The binder, a nanobody, covers a patch of loops and short strands, with a little helix, on chloroplastic protease Do-like 8 from flowering plants (Mesangiospermae).

Target: MSYACQVVRAGLNIEIAPDLIANQLNVRNGALILQVPGNSLAAKAGLLPTTRGFAGNIVLGDIIEAVDGKPVRSKADLYKALDNYNIGDEVRLKIRRGNENMELSIALEEKDS

Starting binder: QVQLVESGGGLVQAGGSLRLACIASGRTKSIYEMAWFRQAPGKEREFVAAINFFGGNAYYGESVKGRFTISRDNAKNTVYLQMNRLKPEDTAVYFCAAEMFHRGGGGSPYPDVFWGQGTQVTVSS

Co-folded model of the target and the binder:
């Protein structure tokens, strides 16, 4: 008989744009949110996904720029900033939404496997 | 939970102008884009114009470019459609639409869309 161990990691349960995609969308600083699953703590906290408008135009979602004061300049920065947190820990995100900056708090959950 | 009310429709002669207004009320804070569509009898609903709330970019259907202008009054949750040099083929019911971020369960990638009841525009030759 065999069994496997899994390392359970804390995360936001959101899809972040790869750097190439973010750059094509003129997002040069921060982590751009592409998708926010409806049942996620991220959705309940009010994080917004990237979507399309009536003419097929891209409408950018939230861009994460800091986690608990630690700057986030890219997708990799976001994941690094979250490495030291546990499931259930609350983090304070600095985000850009359109032309406005704001902060919100969100509890981390198990990363989707 | 969003209501859209159109106004400003009516009868106008070809070459004339009309200004439509759409007022959004209710839970309007998550609206990120509003648009005008139109539907003539026996035809499919046609995109006319849209305005994005995150920067104010405007988009137009090919048949109305250069003649129609969409604008927004941020303070009143109101979007306008200025229609100039009207033609008989612009005759239709004009509908206001609003898109807002989806907040339901299930992770849908599609926005919630709300529609007004429409206002008739008739352009006589």
């Amino acid at each position: 008989m065999s069994y496997a161990c899994q390392v359970v990691r804390a995360g936001l349960n959101i899809e972040i744009a790869p750097d190439l995609i973010a750059n094509q969308l003129n997002v040069r600083n921060g982590a751009l949110i592409l998708q926010v699953p409806g049942n996620s703590l991220a959705a309940k906290a009010g994080l917004l996904p990237t979507t399309r408008g009536f003419a097929g135009n891209i409408v950018l979602g939230d861009i994460i720029e800091a986690v608990d004061g630690k700057p986030v300049r890219s997708k990799a920065d976001l994941y690094k900033a979250l490495d030291n947190y546990n499931i259930g820990d609350e983090v304070r995100l600095k985000i850009r939404r359109g032309n406005e900056n704001m902060e919100l708090s969100i509890a981390l959950e198990e990363k989707d496997s | 939970q969003v209501q859209l009310v159109e106004s400003g429709g009516g009868l106008v002669q070809a070459g004339g102008s009309l200004r439509l207004a759409c007022i959004a009320s209710g839970r309007t804070k998550s609206i990120y884009e509003m648009a005008w569509f139109r539907q003539a009898p026996g035809k499919e609903r046609e995109f006319v114009a849209a305005i994005n709330f995150f920067g104010g970019n405007a988009y137009y259907g090919e048949s109305v470019k250069g003649r129609f202008t969409i604008s927004r009054d941020n303070a009143k949750n109101t979007v306008y459609l200025q229609m100039n040099r009207l033609k008989p083929e612009d005759t239709a019911v004009y509908f206001c639409a609003a898109e807002m971020f989806h907040r339901g369960g299930g992770g849908s990638p599609y926005p919630d869309v709300f529609w007004g009841q429409g206002t008739q525009v008739t352009v006589s030759s």

All structures and binding changes here are computed, and none has been checked by measurement. Numbering is sequential along each chain, not by an antibody scheme. Every change is made to the binder and compared with the baseline, the best design so far.

## Design 1

Q: CDR2's Y59 rests against target A55 and N57. What does Y59→R do to affinity?

A: It sharply reduces predicted affinity, leaving no reliable pose. A flexible, charged chain may be a poor substitute for the flat ring.

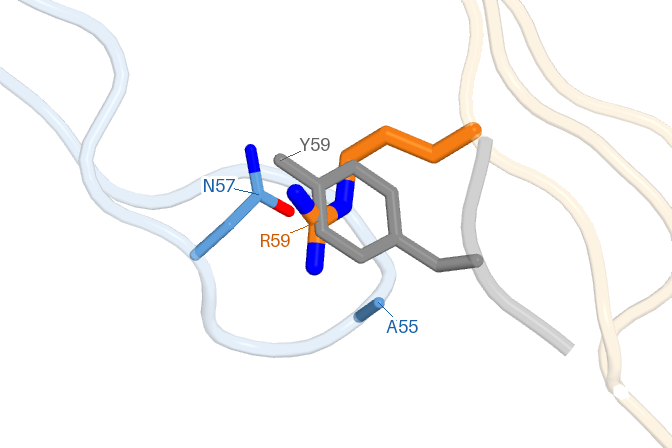
Y59→R near target A55 and N57, with the old side chain gray, the new orange and target residues blue. Dashes in these pictures mark polar contacts in a single prediction; only those that persist from model to model count as bonds in the text.

## Design 2

Q: Binder N52 grazes target N57 and V59, binder F54 contacts target V59, R97 and G98, and binder G106 brushes target G38 and N39. After N52→F/F54→N/G106→S, how well does it bind?

A: Probably far less well, with no dependable pose. Losing the ring at 54 may contribute, but the three changes cannot be separated here.

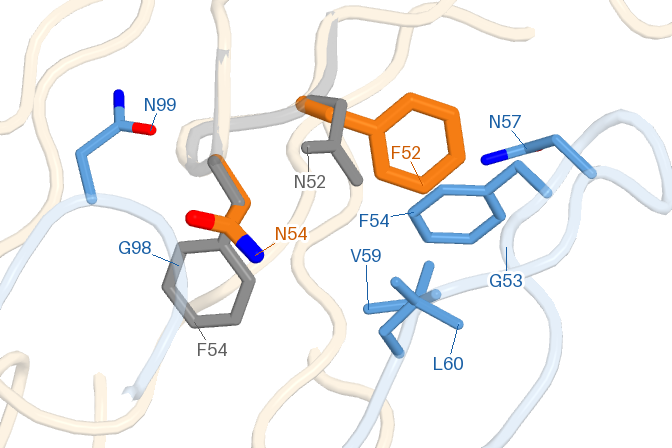
N52→F/F54→N near target F54, N57 and V59.

## Design 3

Q: CDR1's E33 lies on target G53 and F54, hydrogen-bonding to the latter's backbone and to N57. Should we expect E33→K to help?

A: No, expect a steep decline, with no trustworthy pose. Lysine's amine presumably cannot replace a carboxylate that accepts hydrogen bonds.

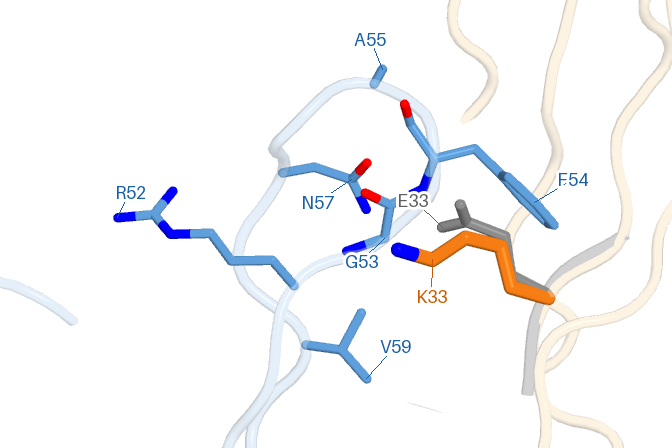
E33→K near target G53, F54 and N57.

## Design 4

Q: CDR3's S108 has no consistent target contact. Is S108→P worth it?

A: Probably, yes. A gain is predicted, and this becomes the baseline. Proline makes no consistent contact either, but may stiffen the loop in a useful shape.

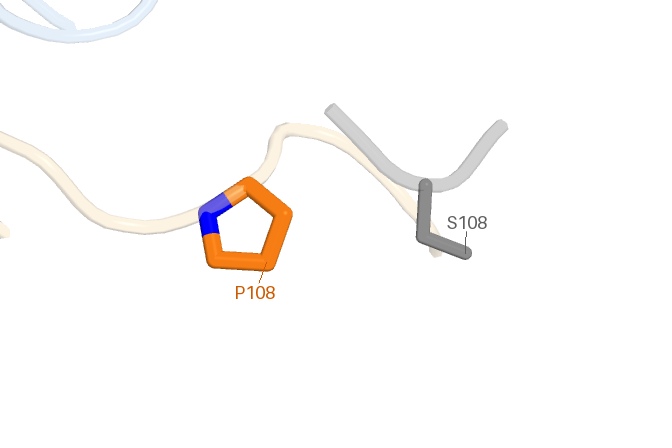
S108→P, with no target residue close enough to draw.

## Design 5

Q: CDR2's G55 makes no lasting target contact. What does G55→V do to affinity?

A: It raises predicted affinity and is kept. Valine reaches target G98, probably adding packing where glycine offered no side chain.

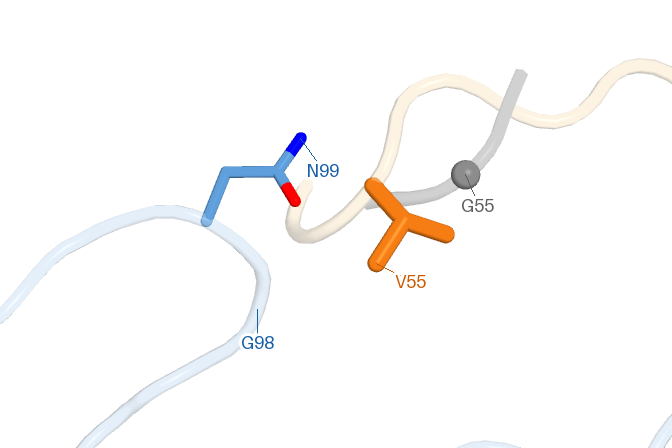
G55→V near target G98 and N99.

## Design 6

Q: CDR3's P109 sits against target V36. After P109→V, how well does the binder bind?

A: Probably better, so the change stays. Valine touches target V36 and P49 and forms a backbone hydrogen bond with V36, while binder G105 gains one with target N39. Unlike proline, valine has a backbone NH to donate, which likely helps.

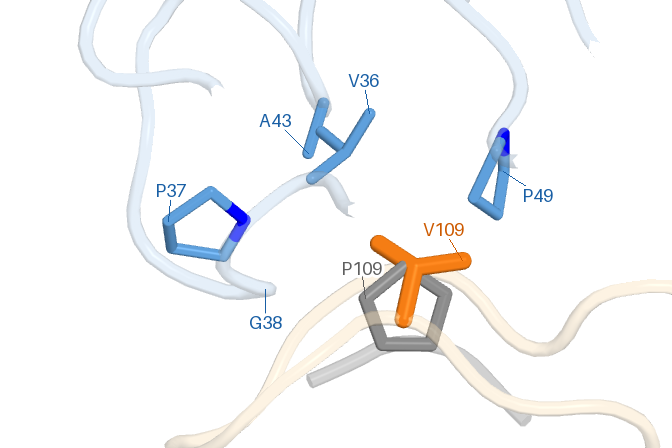
P109→V near target V36 and P49.

## Design 7

Q: Binder A35 touches target F54. If we introduce A35→T, should we expect improvement?

A: No, expect a large decline. Threonine still meets that ring, but binder E33 and A97 lose their packing on it, and E33 also on target G53. The extra bulk seems to crowd a snug pocket.

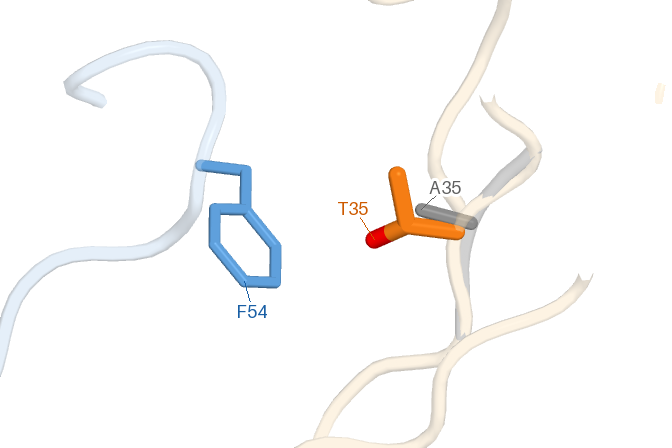
A35→T beside target F54.

## Design 8

Q: Binder Y32 contacts target T51 and V59, binder F101 target L48, P49 and T51, and binder V109 target V36 and P49. Is Y32→P/F101→Y/V109→L worthwhile?

A: Probably, yes. A gain is predicted, and all three join the baseline. Binder P32 only grazes target V59, Y101 keeps target L48 and P49, and L109 retains valine's contacts. Binder P111 picks up target T51, while binder F47 leaves target F54. No single change can take the credit.

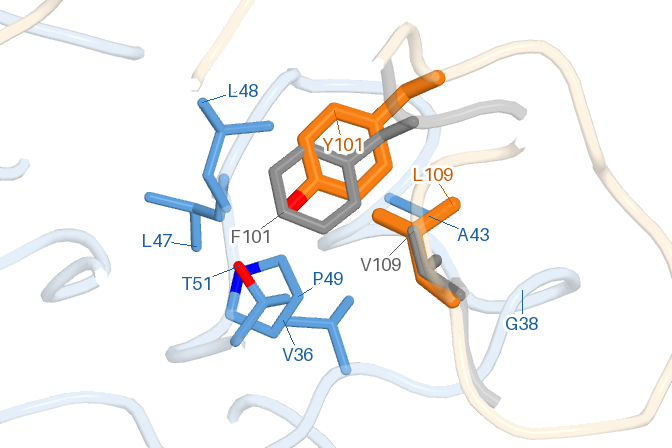
F101→Y/V109→L near target V36, L48, P49 and T51.

## Design 9

Q: Binder F54 now lies against target L48, V59 and R97. What does F54→G do to affinity?

A: It reduces predicted affinity. Glycine merely brushes target G98 and N99, probably leaving the greasy patch uncovered.

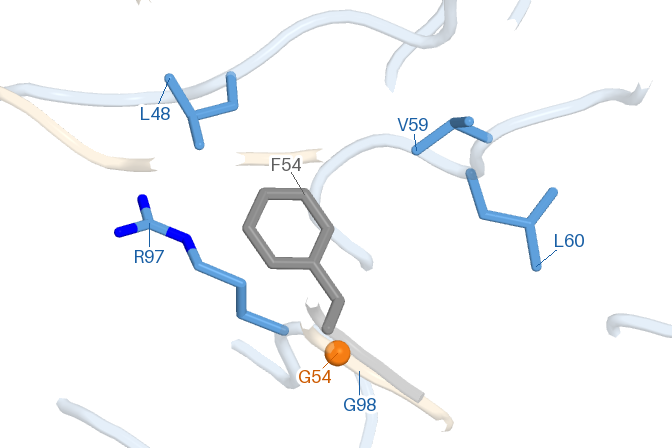
F54→G near target L48, V59 and R97.

## Design 10

Q: Binder P32 hardly reaches target V59. After P32→R, how well does the binder bind?

A: Probably much less well. Arginine hydrogen-bonds to target T51 and meets V59, and binder Y101 gains hydrogen bonds to target P49 and T51. However, binder E33 loses target G53 and binder F54 loses target V59. Arginine may disturb its neighbors, though the contacts do not explain so large a fall.

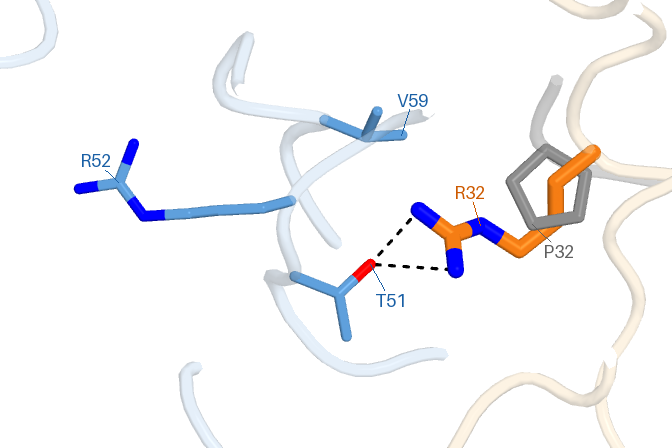
P32→R near target T51, R52 and V59.

## Design 11

Q: Should we expect improvement from F54→V, replacing the binder ring that covers target L48, V59 and R97?

A: No, expect a severe decline, and no reliable pose. Valine is hydrophobic but perhaps too short to span the patch. Why it fares worse than glycine is unclear.

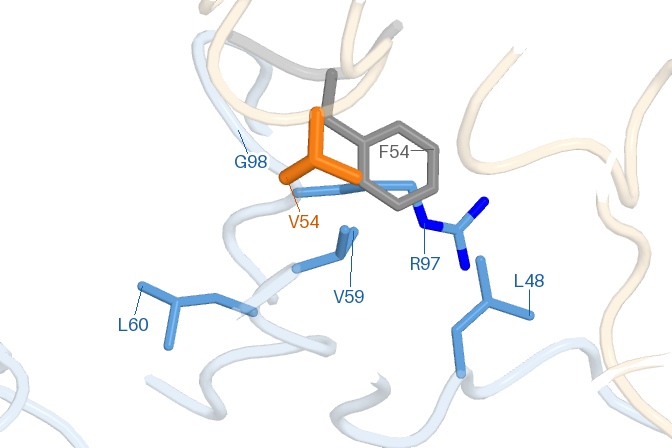
F54→V near target L48, V59 and R97.

## Design 12

Q: Is F54→N worth making alone, at that same contact with target L48, V59 and R97?

A: Probably not; binding is predicted to fall sharply. Asparagine only skims target R97, G98 and N99, and a small polar amide likely suits this patch poorly. This change could by itself account for design 2.

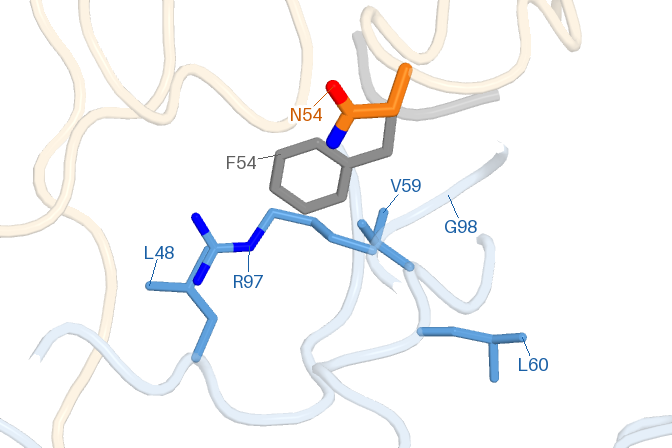
F54→N near target L48, V59 and R97.

## Design 13

Q: What does F54→Y, adding a hydroxyl to the ring on target L48, V59 and R97, do to affinity?

A: It leaves predicted affinity about the same, and the baseline keeps phenylalanine. Tyrosine holds target V59 and R97, though not L48, suggesting that the aromatic ring is what counts.

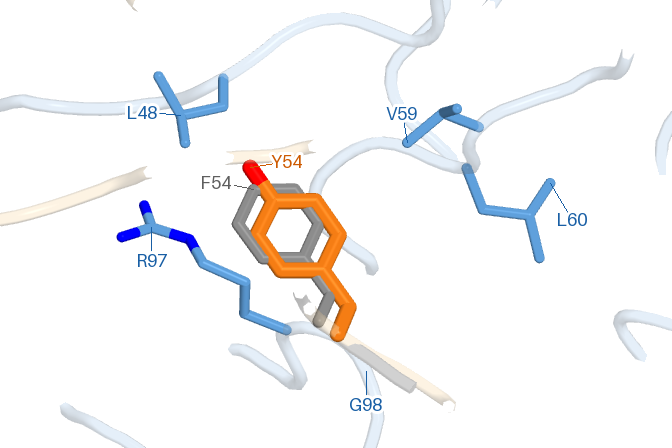
F54→Y near target L48, V59 and R97.

## Design 14

Q: Binder F54 covers target L48, V59 and R97, binder H102 has no stable contact, and binder G104 grazes target G38. After F54→G/H102→R/G104→S, how well does it bind?

A: Probably far less well. Binder G54 barely reaches the target and R102 finds no stable partner, although S104 gains a backbone hydrogen bond with target N39. The drop exceeds that of F54→G alone, so the CDR3 pair may add a cost.

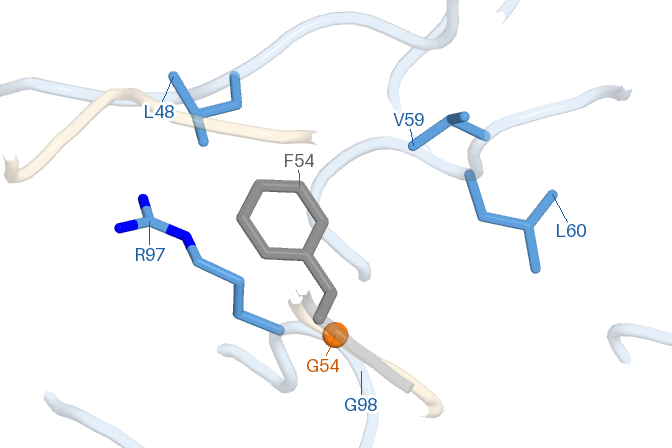
F54→G near target L48, V59 and R97.

## Design 15

Q: Binder G105 shares a backbone hydrogen bond with target N39. Should we expect G105→S to help?

A: No, expect no meaningful change; the baseline stands. Serine loses the bond and just brushes target G38 and N39, so that bond appears dispensable.

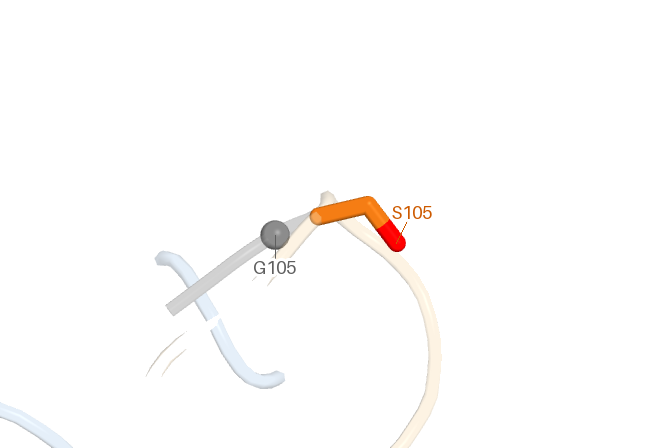
G105→S, with no target residue close enough to draw.

## Design 16

Q: CDR3's R103 has no regular target contact. Is R103→P worth it?

A: Not for binding; no change is expected, so arginine stays. Proline meets target A43 and binder L109 reaches target G38, but binder F54 loses target V59, perhaps an even trade.

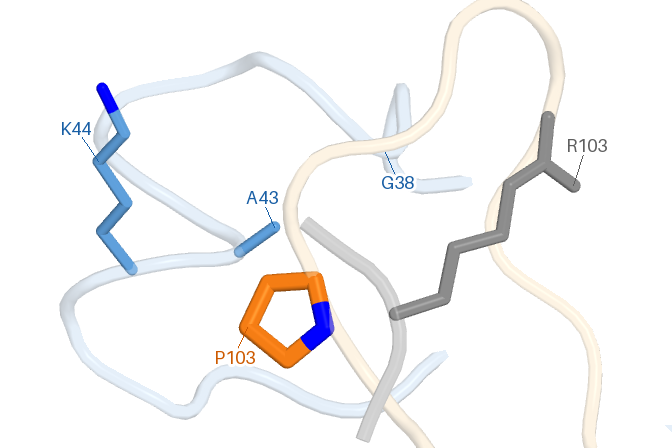
R103→P near target G38, A43 and K44.

## Design 17

Q: Binder S30 touches target L48 and hydrogen-bonds to R97, binder E33 bonds to target F54 and N57, and binder A35 meets target F54. What does S30→D/E33→T/A35→P do to affinity?

A: It greatly reduces predicted affinity, and the pose shifts. Binder D30 meets target R97 but sits near the like charge of target E100, T33 touches target V59 without glutamate's bonds, and P35 loses contact. Repulsion and a disrupted pocket may both contribute.

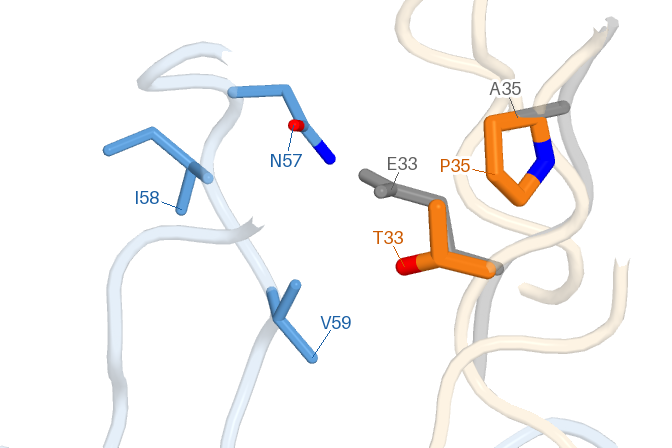
E33→T/A35→P near target N57, I58 and V59.

## Design 18

Q: After G105→F, at the binder's backbone bond to target N39, how well does it bind?

A: Probably less well. Phenylalanine scarcely touches target N39, and binder F54 loses target V59, though Y101 gains target T51. Serine lost the same bond harmlessly, so bulk is the likelier problem.

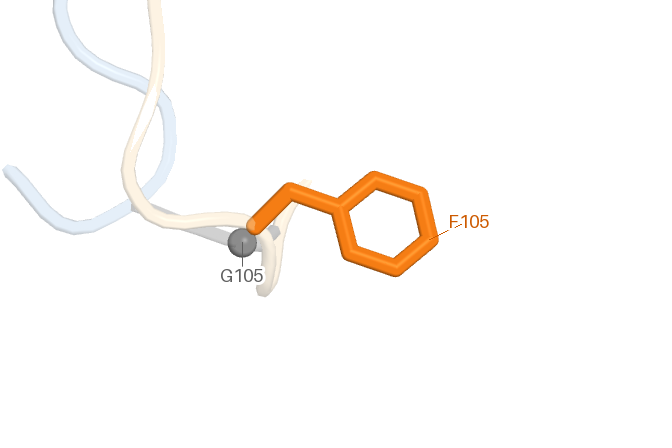
G105→F, with no target residue close enough to draw.

## What the target wants

Design 8 is the best overall, carrying Y32→P/G55→V/F101→Y/S108→P/P109→L. It is predicted to bind far better than the start, with a confidently modelled interface.

Final binder: QVQLVESGGGLVQAGGSLRLACIASGRTKSIPEMAWFRQAPGKEREFVAAINFFVGNAYYGESVKGRFTISRDNAKNTVYLQMNRLKPEDTAVYFCAAEMYHRGGGGPLYPDVFWGQGTQVTVSS

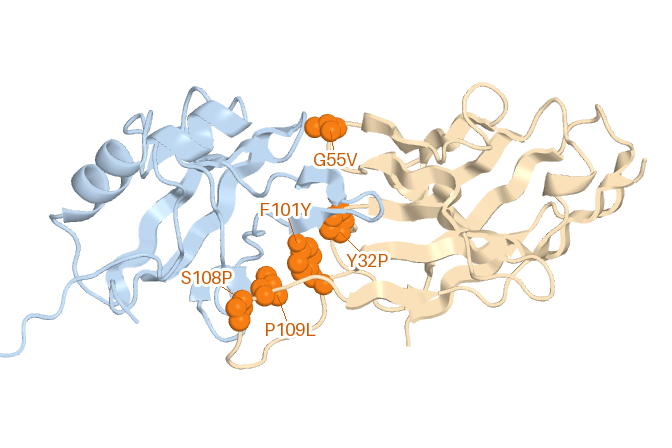
The final complex, with the target pale blue, the binder pale orange and side chains that differ from the start as orange spheres.

The predictions favor a snug pocket around target F54, lined by binder E33, A35, F37, A50, A97, E99 and V113. Within it, they prefer hydrogen-bonding glutamate at 33 and small alanine at 35. In CDR2 they favor an aromatic ring at 54 against target V59 and R97, valine at 55 against target G98, and tyrosine at 59 against target A55 and N57.

In CDR3 they favor a ring at 101 over target L48 and P49, proline at 108, and an aliphatic residue at 109 whose backbone can bond to target V36. They argue against arginine at binder 32 or 59, lysine at 33, extra bulk at 35, a large side chain at 105, and giving up the ring at 54.